# Side-chain edits in a minibinder against a DUF192 protein

The target is a DUF192 domain-containing protein from Thermoleophilia, and the sequence used here may be a single domain of it.

Target sequence: MHRLDELPGRVLEGGLRVARAATRSQRTLGLARLEAMPRTSALHIPRCRSVHTFGMRFALDLIWLDRGGRPVRVDRDVAPRRLRTCLAARSVIETNAGEADAFLAAGL

The site combines exposed strands, neighboring loops and part of a helix. It is rich in arginine, with hydrophobic side chains among the charges. The binder is an 80-residue miniprotein.

Starting design: QKYPPPTDAQLEQLDEAVQKGLLFVGPFSDGEDYLDVPIRVLVDGEPRDYSFRVPVGDPDDDNEDAENEIQFLMLSVLNQ

The predicted pose of the binder on its target:
């Protein structure tokens, strides 16, 4: 069983799933130490304008969302051991690298 | 630039510490003029907690400086 399956989430069109990191511990941990994430899964981190990828084992796409939940920036192919900050954002969705467009098309 | 970017060896040091559950960083979510940077390190199994505020301004001007400062703080806590 994948750690993301334990988090609350919603399913988008096409079977894509966005899990939500609701607690402080979940928001701190993010996707760290996971060996992989299913390509159809993503993690939404609310109240977040900066993320780090230390402890990550795979690259991410980052979809930064404004207060209305609209995408304002997409950082693609973010390797482990990085920090990324988007001050225009209020939350972020983390997908596998290469998967941001599928999630965008499905209607965040 | 106010803080030097971390070296590859320093990035590996930070990454290993997070991988092993010895260093916890974030979340960075609060403030209009700053990022709140909570850091916890385990030293011999004992948690030590720090709370830093890293100033941010114009996103185009300050992101790299803020990120370098955060990494400097992480290294400082880890190497204490």
């Amino acid at each position: 069983m994948h750690r993301l399956d334990e988090l609350p989430g919603r399913v988008l069109e096409g079977g894509l799933r966005v899990a939500r990191a609701a607690t402080r511990s979940q928001r701190t941990l993010g996707l760290a130490r996971l060996e992989a994430m299913p390509r159809t899964s993503a993690l939404h981190i609310p109240r977040c304008r900066s993320v780090h990828t230390f402890g990550m084992r795979f690259a991410l796409d980052l979809i930064w969302l404004d207060r209305g939940g609209r995408p304002v920036r997409v950082d693609r192919d973010v390797a482990p051991r990085r920090l990324r900050t988007c001050l225009a954002a209020r939350s972020v969705i983390e997908t596998n690298a290469g998967e941001a467009d599928a999630f965008l098309a499905a209607g965040l | 630039q106010k803080y030097p970017p971390p070296t590859d060896a320093q990035l590996e040091q930070l990454d290993e510490a997070v991988q092993k559950g010895l260093l916890f960083v974030g979340p960075f979510s609060d403030g209009e003029d700053y990022l709140d940077v909570p850091i916890r390190v385990l030293v011999d199994g004992e948690p030590r907690d720090y709370s830093f505020r890293v100033p941010v301004g114009d996103p185009d001007d300050d992101n790299e400086d803020a990120e370098n400062e955060i990494q400097f703080l992480m290294l400082s806590v880890l190497n204490q």

At the start, the binder's first helix lies against target F54, G55 and R81. Its first strand meets target R24, R27 and T28 in the helix and S50 to H52 in a strand, while its second helix runs along target L83 to T85. All structures and outcomes described here reflect how a computer model sees the interface, and none is a laboratory measurement. Each design is made from the best design so far and compared with it.

1. L11→M + L35→M leaves the prediction about level. In the first helix, M11 keeps the leucine's contact with target F54 and also reaches R81. In the second strand, M35 settles against target S50, which L35 only grazes, while binder Q71 loses target L83. Flexible hydrophobic replacements seem tolerated here, but neither edit is kept.

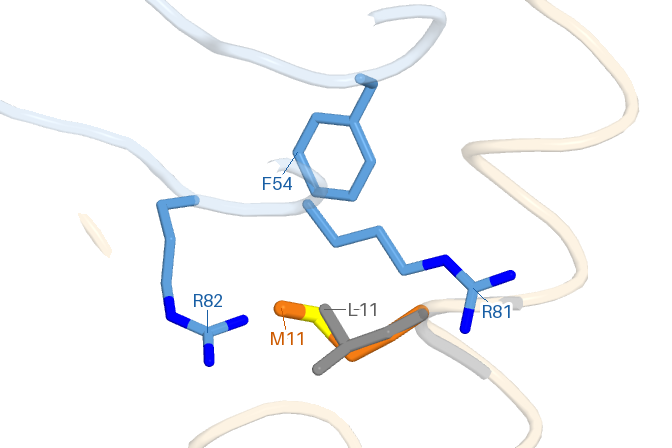
L11→M beside target F54, R81 and R82, with the old side chain in gray, the new one in orange and target residues in blue. Throughout, dashed lines are the polar contacts of just the one model drawn; the discussion ignores those that don't recur across predictions.

2. V18→L + F28→V + G57→S comes out behind in the prediction. In the first strand, F28 spans target S50, V51, H52 and L83. Of these, valine retains only S50, though it adds a backbone hydrogen bond with target R49. L18 trades target G55 for H52, and loop residue 57 loses a faint contact with target L87. The shrinking of the aromatic side chain is a plausible cause, but it is not tested alone.

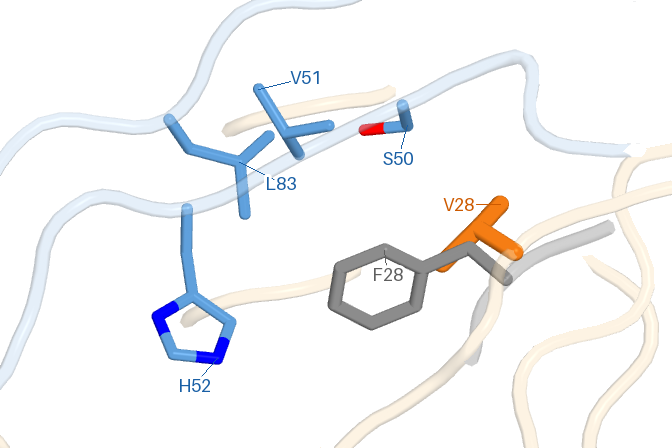
F28→V with target S50, V51, H52 and L83.

3. D15→L is predicted to weaken binding greatly. From the first helix, D15 hydrogen-bonds to the backbone of target G55 and forms a salt bridge with target R81. Leucine can do neither and merely brushes target F54 and G55. Nearby, binder E12 and Q19 also lose their packing. Since this edit stands alone, it suggests that the spot needs a polar partner, despite lying beside an aromatic ring.

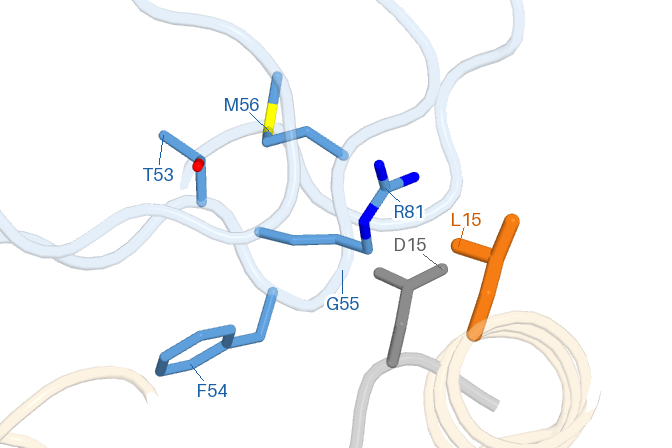
D15→L beside target T53 to M56 and R81.

4. V18→L by itself is predicted to be harmless, with no real gain. Leucine stays on target F54 from the first helix but gives up G55, and binder P27 picks up target T28. There appears to be room for a slightly larger hydrophobic group, which points to the other edits as the trouble in design 2. The starting design remains the best design so far.

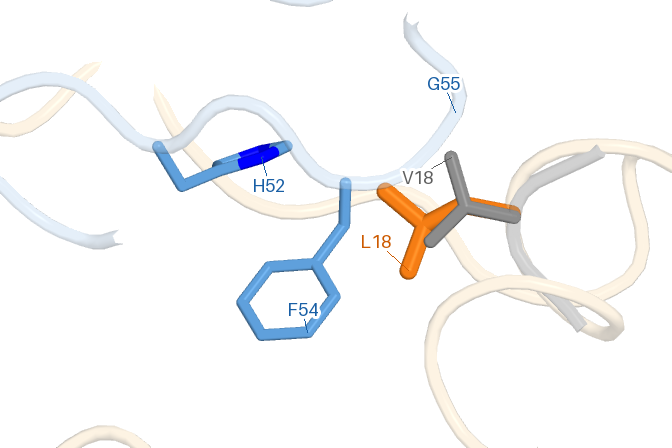
V18→L next to target H52, F54 and G55.

5. For L14→E + F28→G + E32→N, the predicted effect is strongly negative. The binder cannot be placed reliably, so its new contacts are unknown. Beforehand, L14 rests on target F54, F28 covers target S50 to H52 and L83, and loop residue E32 has no stable partner. Putting a charge into one hydrophobic contact while stripping the side chain from another probably undermines both patches.

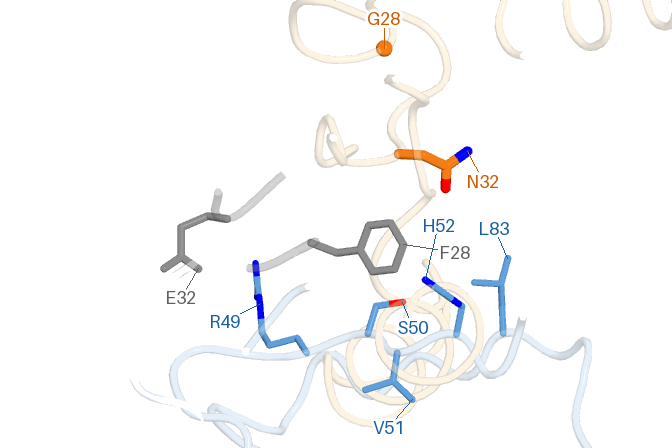
F28→G + E32→N laid onto the earlier design's pose, with target R49 to H52 and L83.

6. L11→W + G31→D + E67→F is predicted to be harmful. In the second helix, E67 hydrogen-bonds to target T85, whereas phenylalanine lies along target R81 to L83 without those bonds. D31 loses the glycine's backbone bond to target R49, and W11 touches target R81 as well as F54. The binder shifts, and its D15 no longer bonds to target G55. The added bulk may displace it, though no single edit can be blamed.

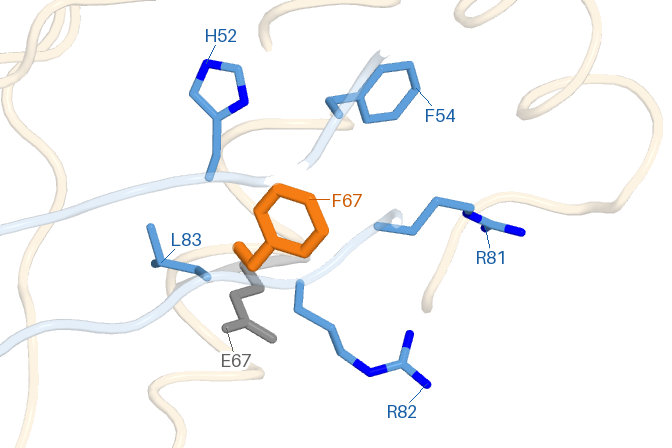
E67→F with the old binder laid onto the new pose, near target H52, F54 and R81 to L83.

7. S29→M + N63→D makes little difference to the prediction. In the second helix, D63 exchanges the asparagine's bond to the target backbone at T85 for one at L87, and adds a salt bridge to target R73 and packing on C86. Loop residue 29 stays marginal. Losses at binder E12, V18 and V25 may offset the gains, and the edits are dropped.

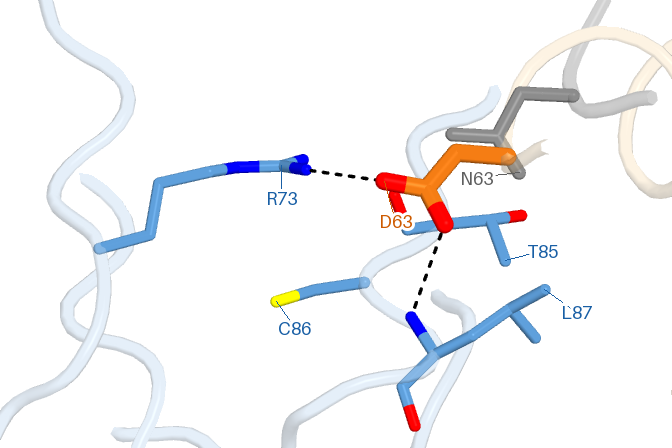
N63→D among target R73, T85, C86 and L87.

8. D15→E + G21→Y + P27→E is predicted to weaken binding. The longer E15 still bonds to the backbone of target G55 but loses its salt bridge and packing with R81. E27 pairs with target R27 while giving up the proline's contact with R24, and Y21 finds no lasting partner. Preserving the charge at position 15 evidently does not guarantee the same geometry, although the other edits may share the cost.

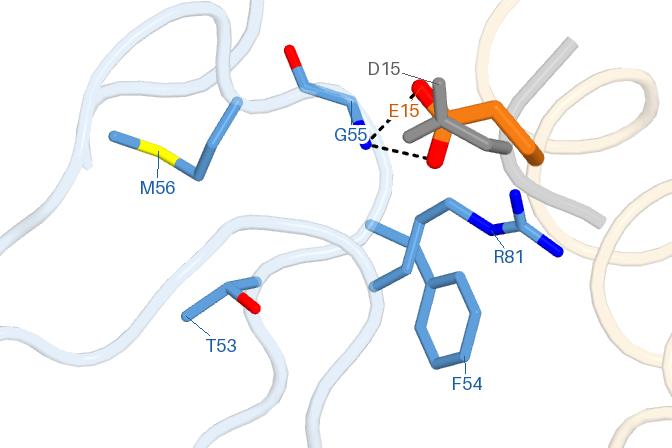
D15→E with target T53 to M56 and R81.

9. D62→T comes out ahead in the prediction. The aspartate in this loop has no consistent target contact, and threonine only skims target L87. Its neighbor N63 gains a hydrogen bond to the backbone of target L87, while binder V18, Q19 and V25 lose contacts. The direct contacts do not explain the gain, which may come from how the loop sits. T62 is carried forward in the new best design so far.

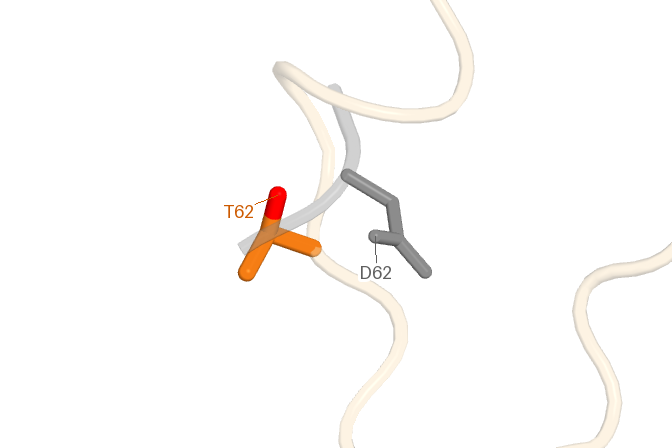
D62→T, with no target residue near enough to be drawn.

10. With V25→H + P27→H + E67→A, the predicted effect is roughly neutral. The first strand changes partners: H27 takes over target S50 to H52, and binder F28 moves to target R24 and R27, the proline's former place. H25 leans on target H52. Alanine gives up the glutamate's bond to target T85 and most of its packing. Gains on the strand may balance losses on the helix, and none of the edits is retained.

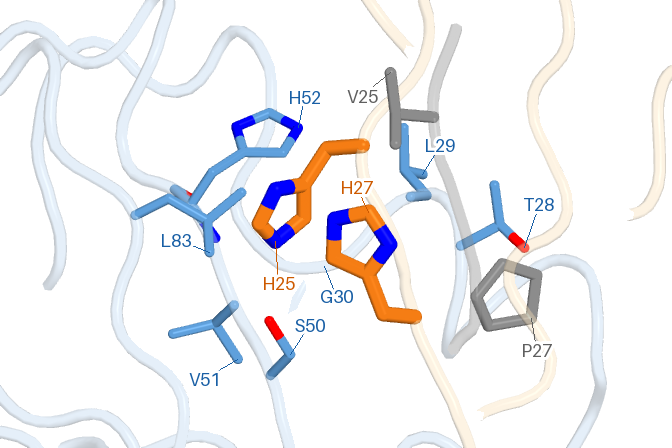
P27→H + V25→H near target T28 to G30, S50 to H52 and L83.

11. E12→Y + E32→L comes out about even in the prediction. In the first helix, Y12 replaces a salt bridge to target R81 with a hydrogen bond and still lies against it. L32 forfeits the salt bridges that E32 makes to target R67 and R90 in the best design so far, while binder V25 regains its backbone bond to target H52. These charge pairs seem replaceable, but the edits are not kept.

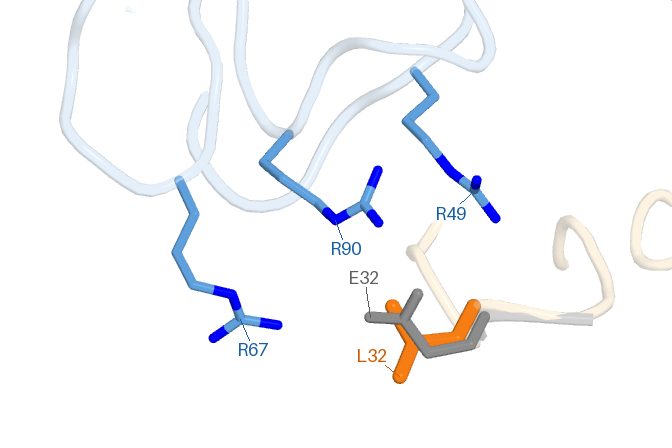
E32→L with target R49, R67 and R90.

12. F24→T + P27→Y + G31→E is predicted to strengthen binding. Where proline touches target R24 and R27, tyrosine instead covers target S50, V51, H52 and L83, and binder F28 moves over to the arginines. Binder S29 gains a backbone hydrogen bond with target R47, E31 preserves the backbone bond to target R49, and residue 24 remains peripheral. Giving each surface an aromatic ring may help, though a similar arrangement brings no net gain in design 10. All three edits are carried forward.

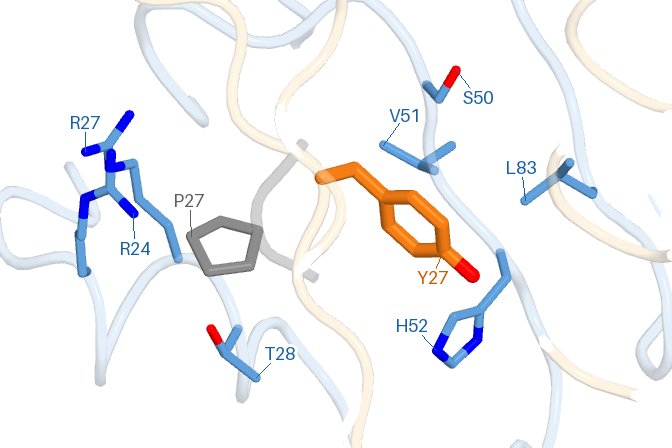
P27→Y among target R24, R27, T28, S50 to H52 and L83.

13. The predicted effect of L14→V is negative. Valine still touches target F54, and binder D15 gains a contact with that ring, but M74 in the binder's second helix loses it. The shorter, beta-branched side chain probably fills the space around the ring less well, and it is also less suited to a helix. L14 stays.

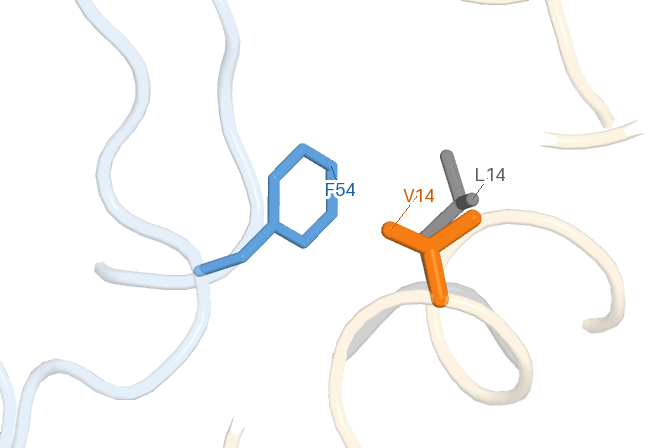
L14→V beside target F54.

14. V18→E + E31→H + N63→H falls far behind in the prediction. E18 loses the valine's packing on target F54, and H31 loses the backbone bond to target R49. N63 lies against target T85 and C86 and bonds to the backbone of L87, whereas histidine hardly reaches T85. Binder Y27 and F28 also shed contacts. Several parts of the interface loosen together, so the cost cannot be divided among the edits.

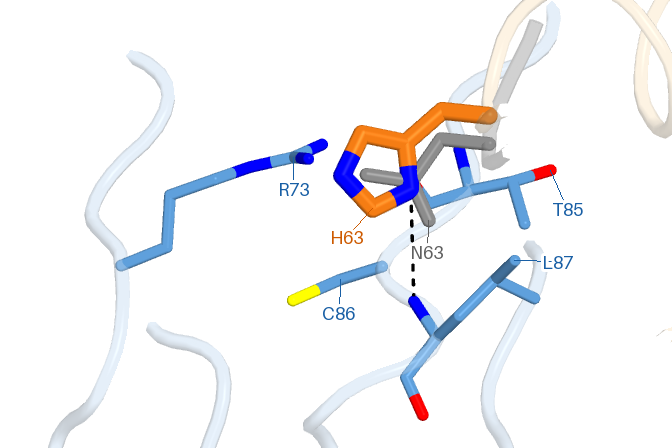
N63→H with target R73, T85, C86 and L87.

15. D15→Y + Q19→T + N63→L is predicted to be very harmful. No trustworthy placement emerges, leaving only the old contacts as a guide. D15 and N63 bond to the target backbone at G55 and L87 respectively, and Q19 rests on target G55. Leucine has no polar side-chain group, and tyrosine is much bulkier than aspartate, so both bonds are probably disrupted.

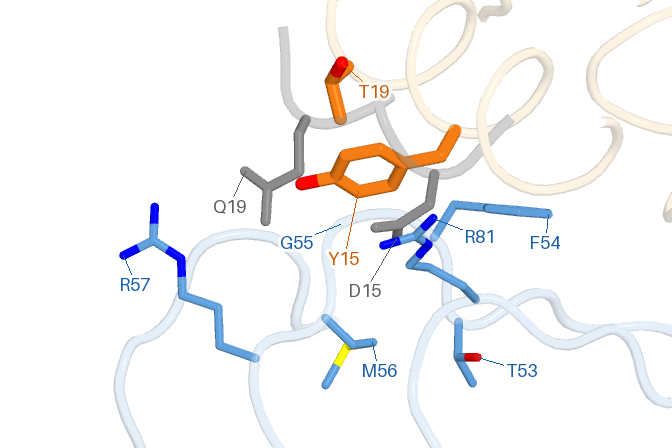
D15→Y + Q19→T near target T53 to R57 and R81.

16. For D61→T + E67→Q, the predicted effect is positive. Q67 keeps the glutamate's hydrogen bond to the backbone of target T85 and adds one to that of L83. An amide can both donate and accept, which may suit this exposed strand. Loop residue 61 only grazes target L87 before and after, but binder L35 and A66 now close against that leucine, and Y27 bonds to target H52. Neither edit is tested alone, and both join the best design so far.

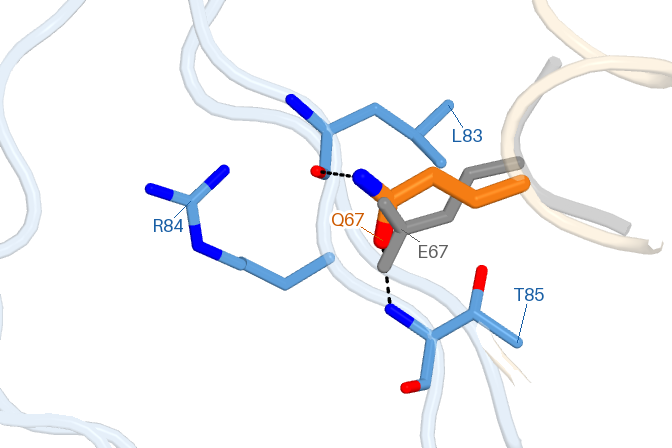
E67→Q alongside target L83, R84 and T85.

17. L14→W + G26→S + Y27→H is predicted to weaken binding sharply. W14 remains on target F54, S26 gains a hydrogen bond to target T28, and H27 bonds to target S50 and V51. However, histidine lacks the tyrosine's contact with target L83 and its bond to H52. Binder I70 also leaves target L83, and binder L35 leaves target L87. The new polar contacts apparently cannot replace this hydrophobic packing, and tryptophan may crowd its neighbors.

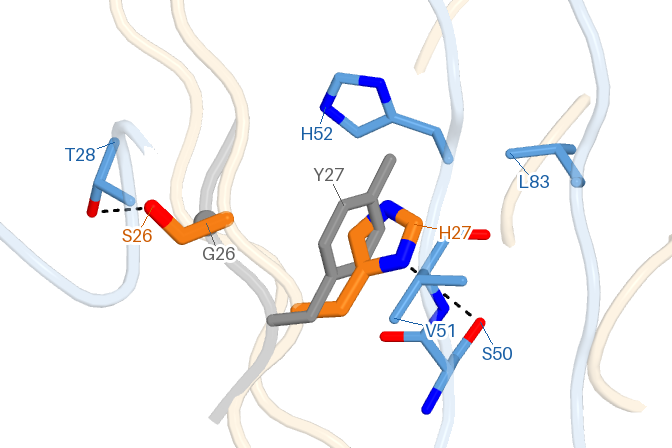
Y27→H + G26→S with target T28, S50 to H52 and L83.

18. D15→E + T62→F comes out far behind in the prediction. E15 keeps the bond to target G55 and the packing on R81 while adding F54, and F62, like threonine, only brushes target L87. Farther away, binder Y27 loses its bond to target H52, and binder F28 and S29 lose some packing. The local contacts do not account for so large a drop, although it agrees with the other designs that replace D15.

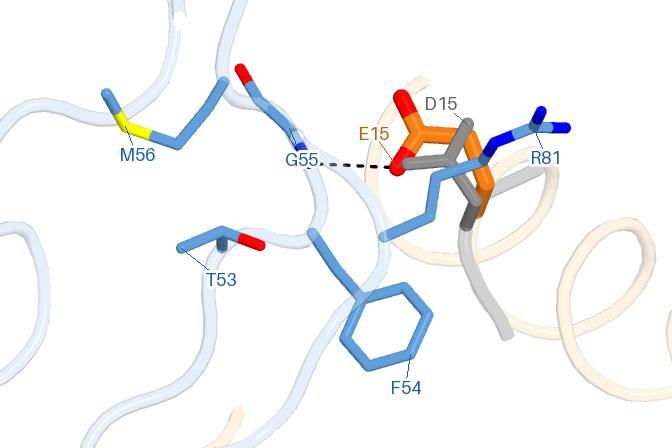
D15→E next to target T53 to M56 and R81.

19. S29→E + I70→Y has a negative predicted effect. S29 fits against the target loop, bonding to R47 and R49 and touching C48. Glutamate loses these contacts despite its complementary charge. In the second helix, Y70 keeps the isoleucine's contact with target L83 and extends to S50, while binder Y27 loses target L83 and its bond to H52. The two tyrosines may compete for space. Neither edit is kept.

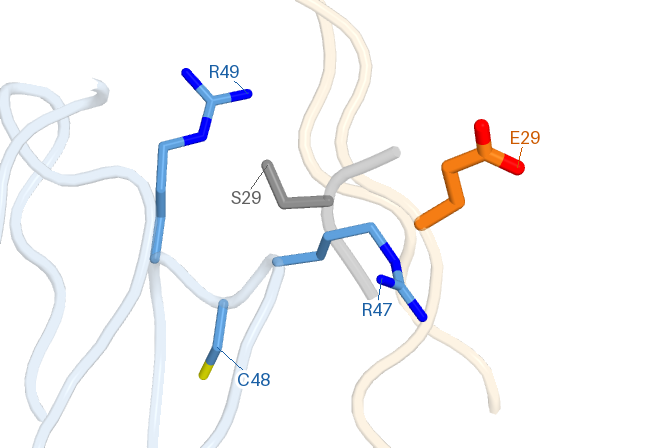
S29→E beside target R47, C48 and R49.

The best design overall is design 16, which carries F24→T + P27→Y + G31→E + D61→T + D62→T + E67→Q. It comes out far ahead of the start in the prediction, and its interface is modelled with confidence.

Final design: QKYPPPTDAQLEQLDEAVQKGLLTVGYFSDEEDYLDVPIRVLVDGEPRDYSFRVPVGDPDTTNEDAQNEIQFLMLSVLNQ

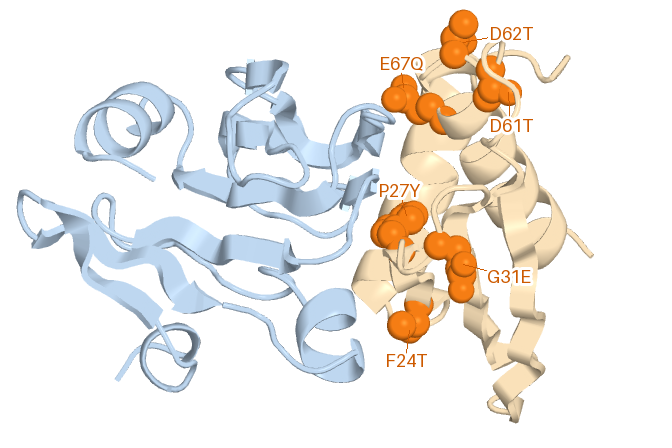
The whole final complex, with the target in pale blue, the binder in pale orange and side chains that differ from the start as orange spheres.

The predictions favor a binder that surrounds target F54 with medium-sized hydrophobic side chains, here L11, L14, V18 and M74. Binder position 11 tolerates methionine and position 18 leucine, but position 14 prefers leucine to valine. Beside this cluster, aspartate is favored at position 15, facing target G55 and R81. Every design that replaces it falls behind, though only leucine is tested alone.

Across the middle of the site, the favored arrangement puts binder Y27 over target S50 to H52 and L83, with I70 also on that leucine and F28 against target R24 and R27. A small polar S29 and the loop backbone after it engage target R47 to R49. Along target L83 to L87, the amides of binder N63 and Q67 bond to exposed backbone, and threonine is preferred to aspartate at nearby position 62.

The edits to avoid, judged mostly from combinations, are those that put charge into the cluster on target F54, shrink the binder's aromatic side chains at 27 and 28, or add bulky rings at 63, 67 or 70. Despite the target's many arginines, extra acidic residues bring no reliable predicted benefit. The predictions favor snug hydrophobic packing, bordered by polar side chains of a suitable length to reach the target's backbone.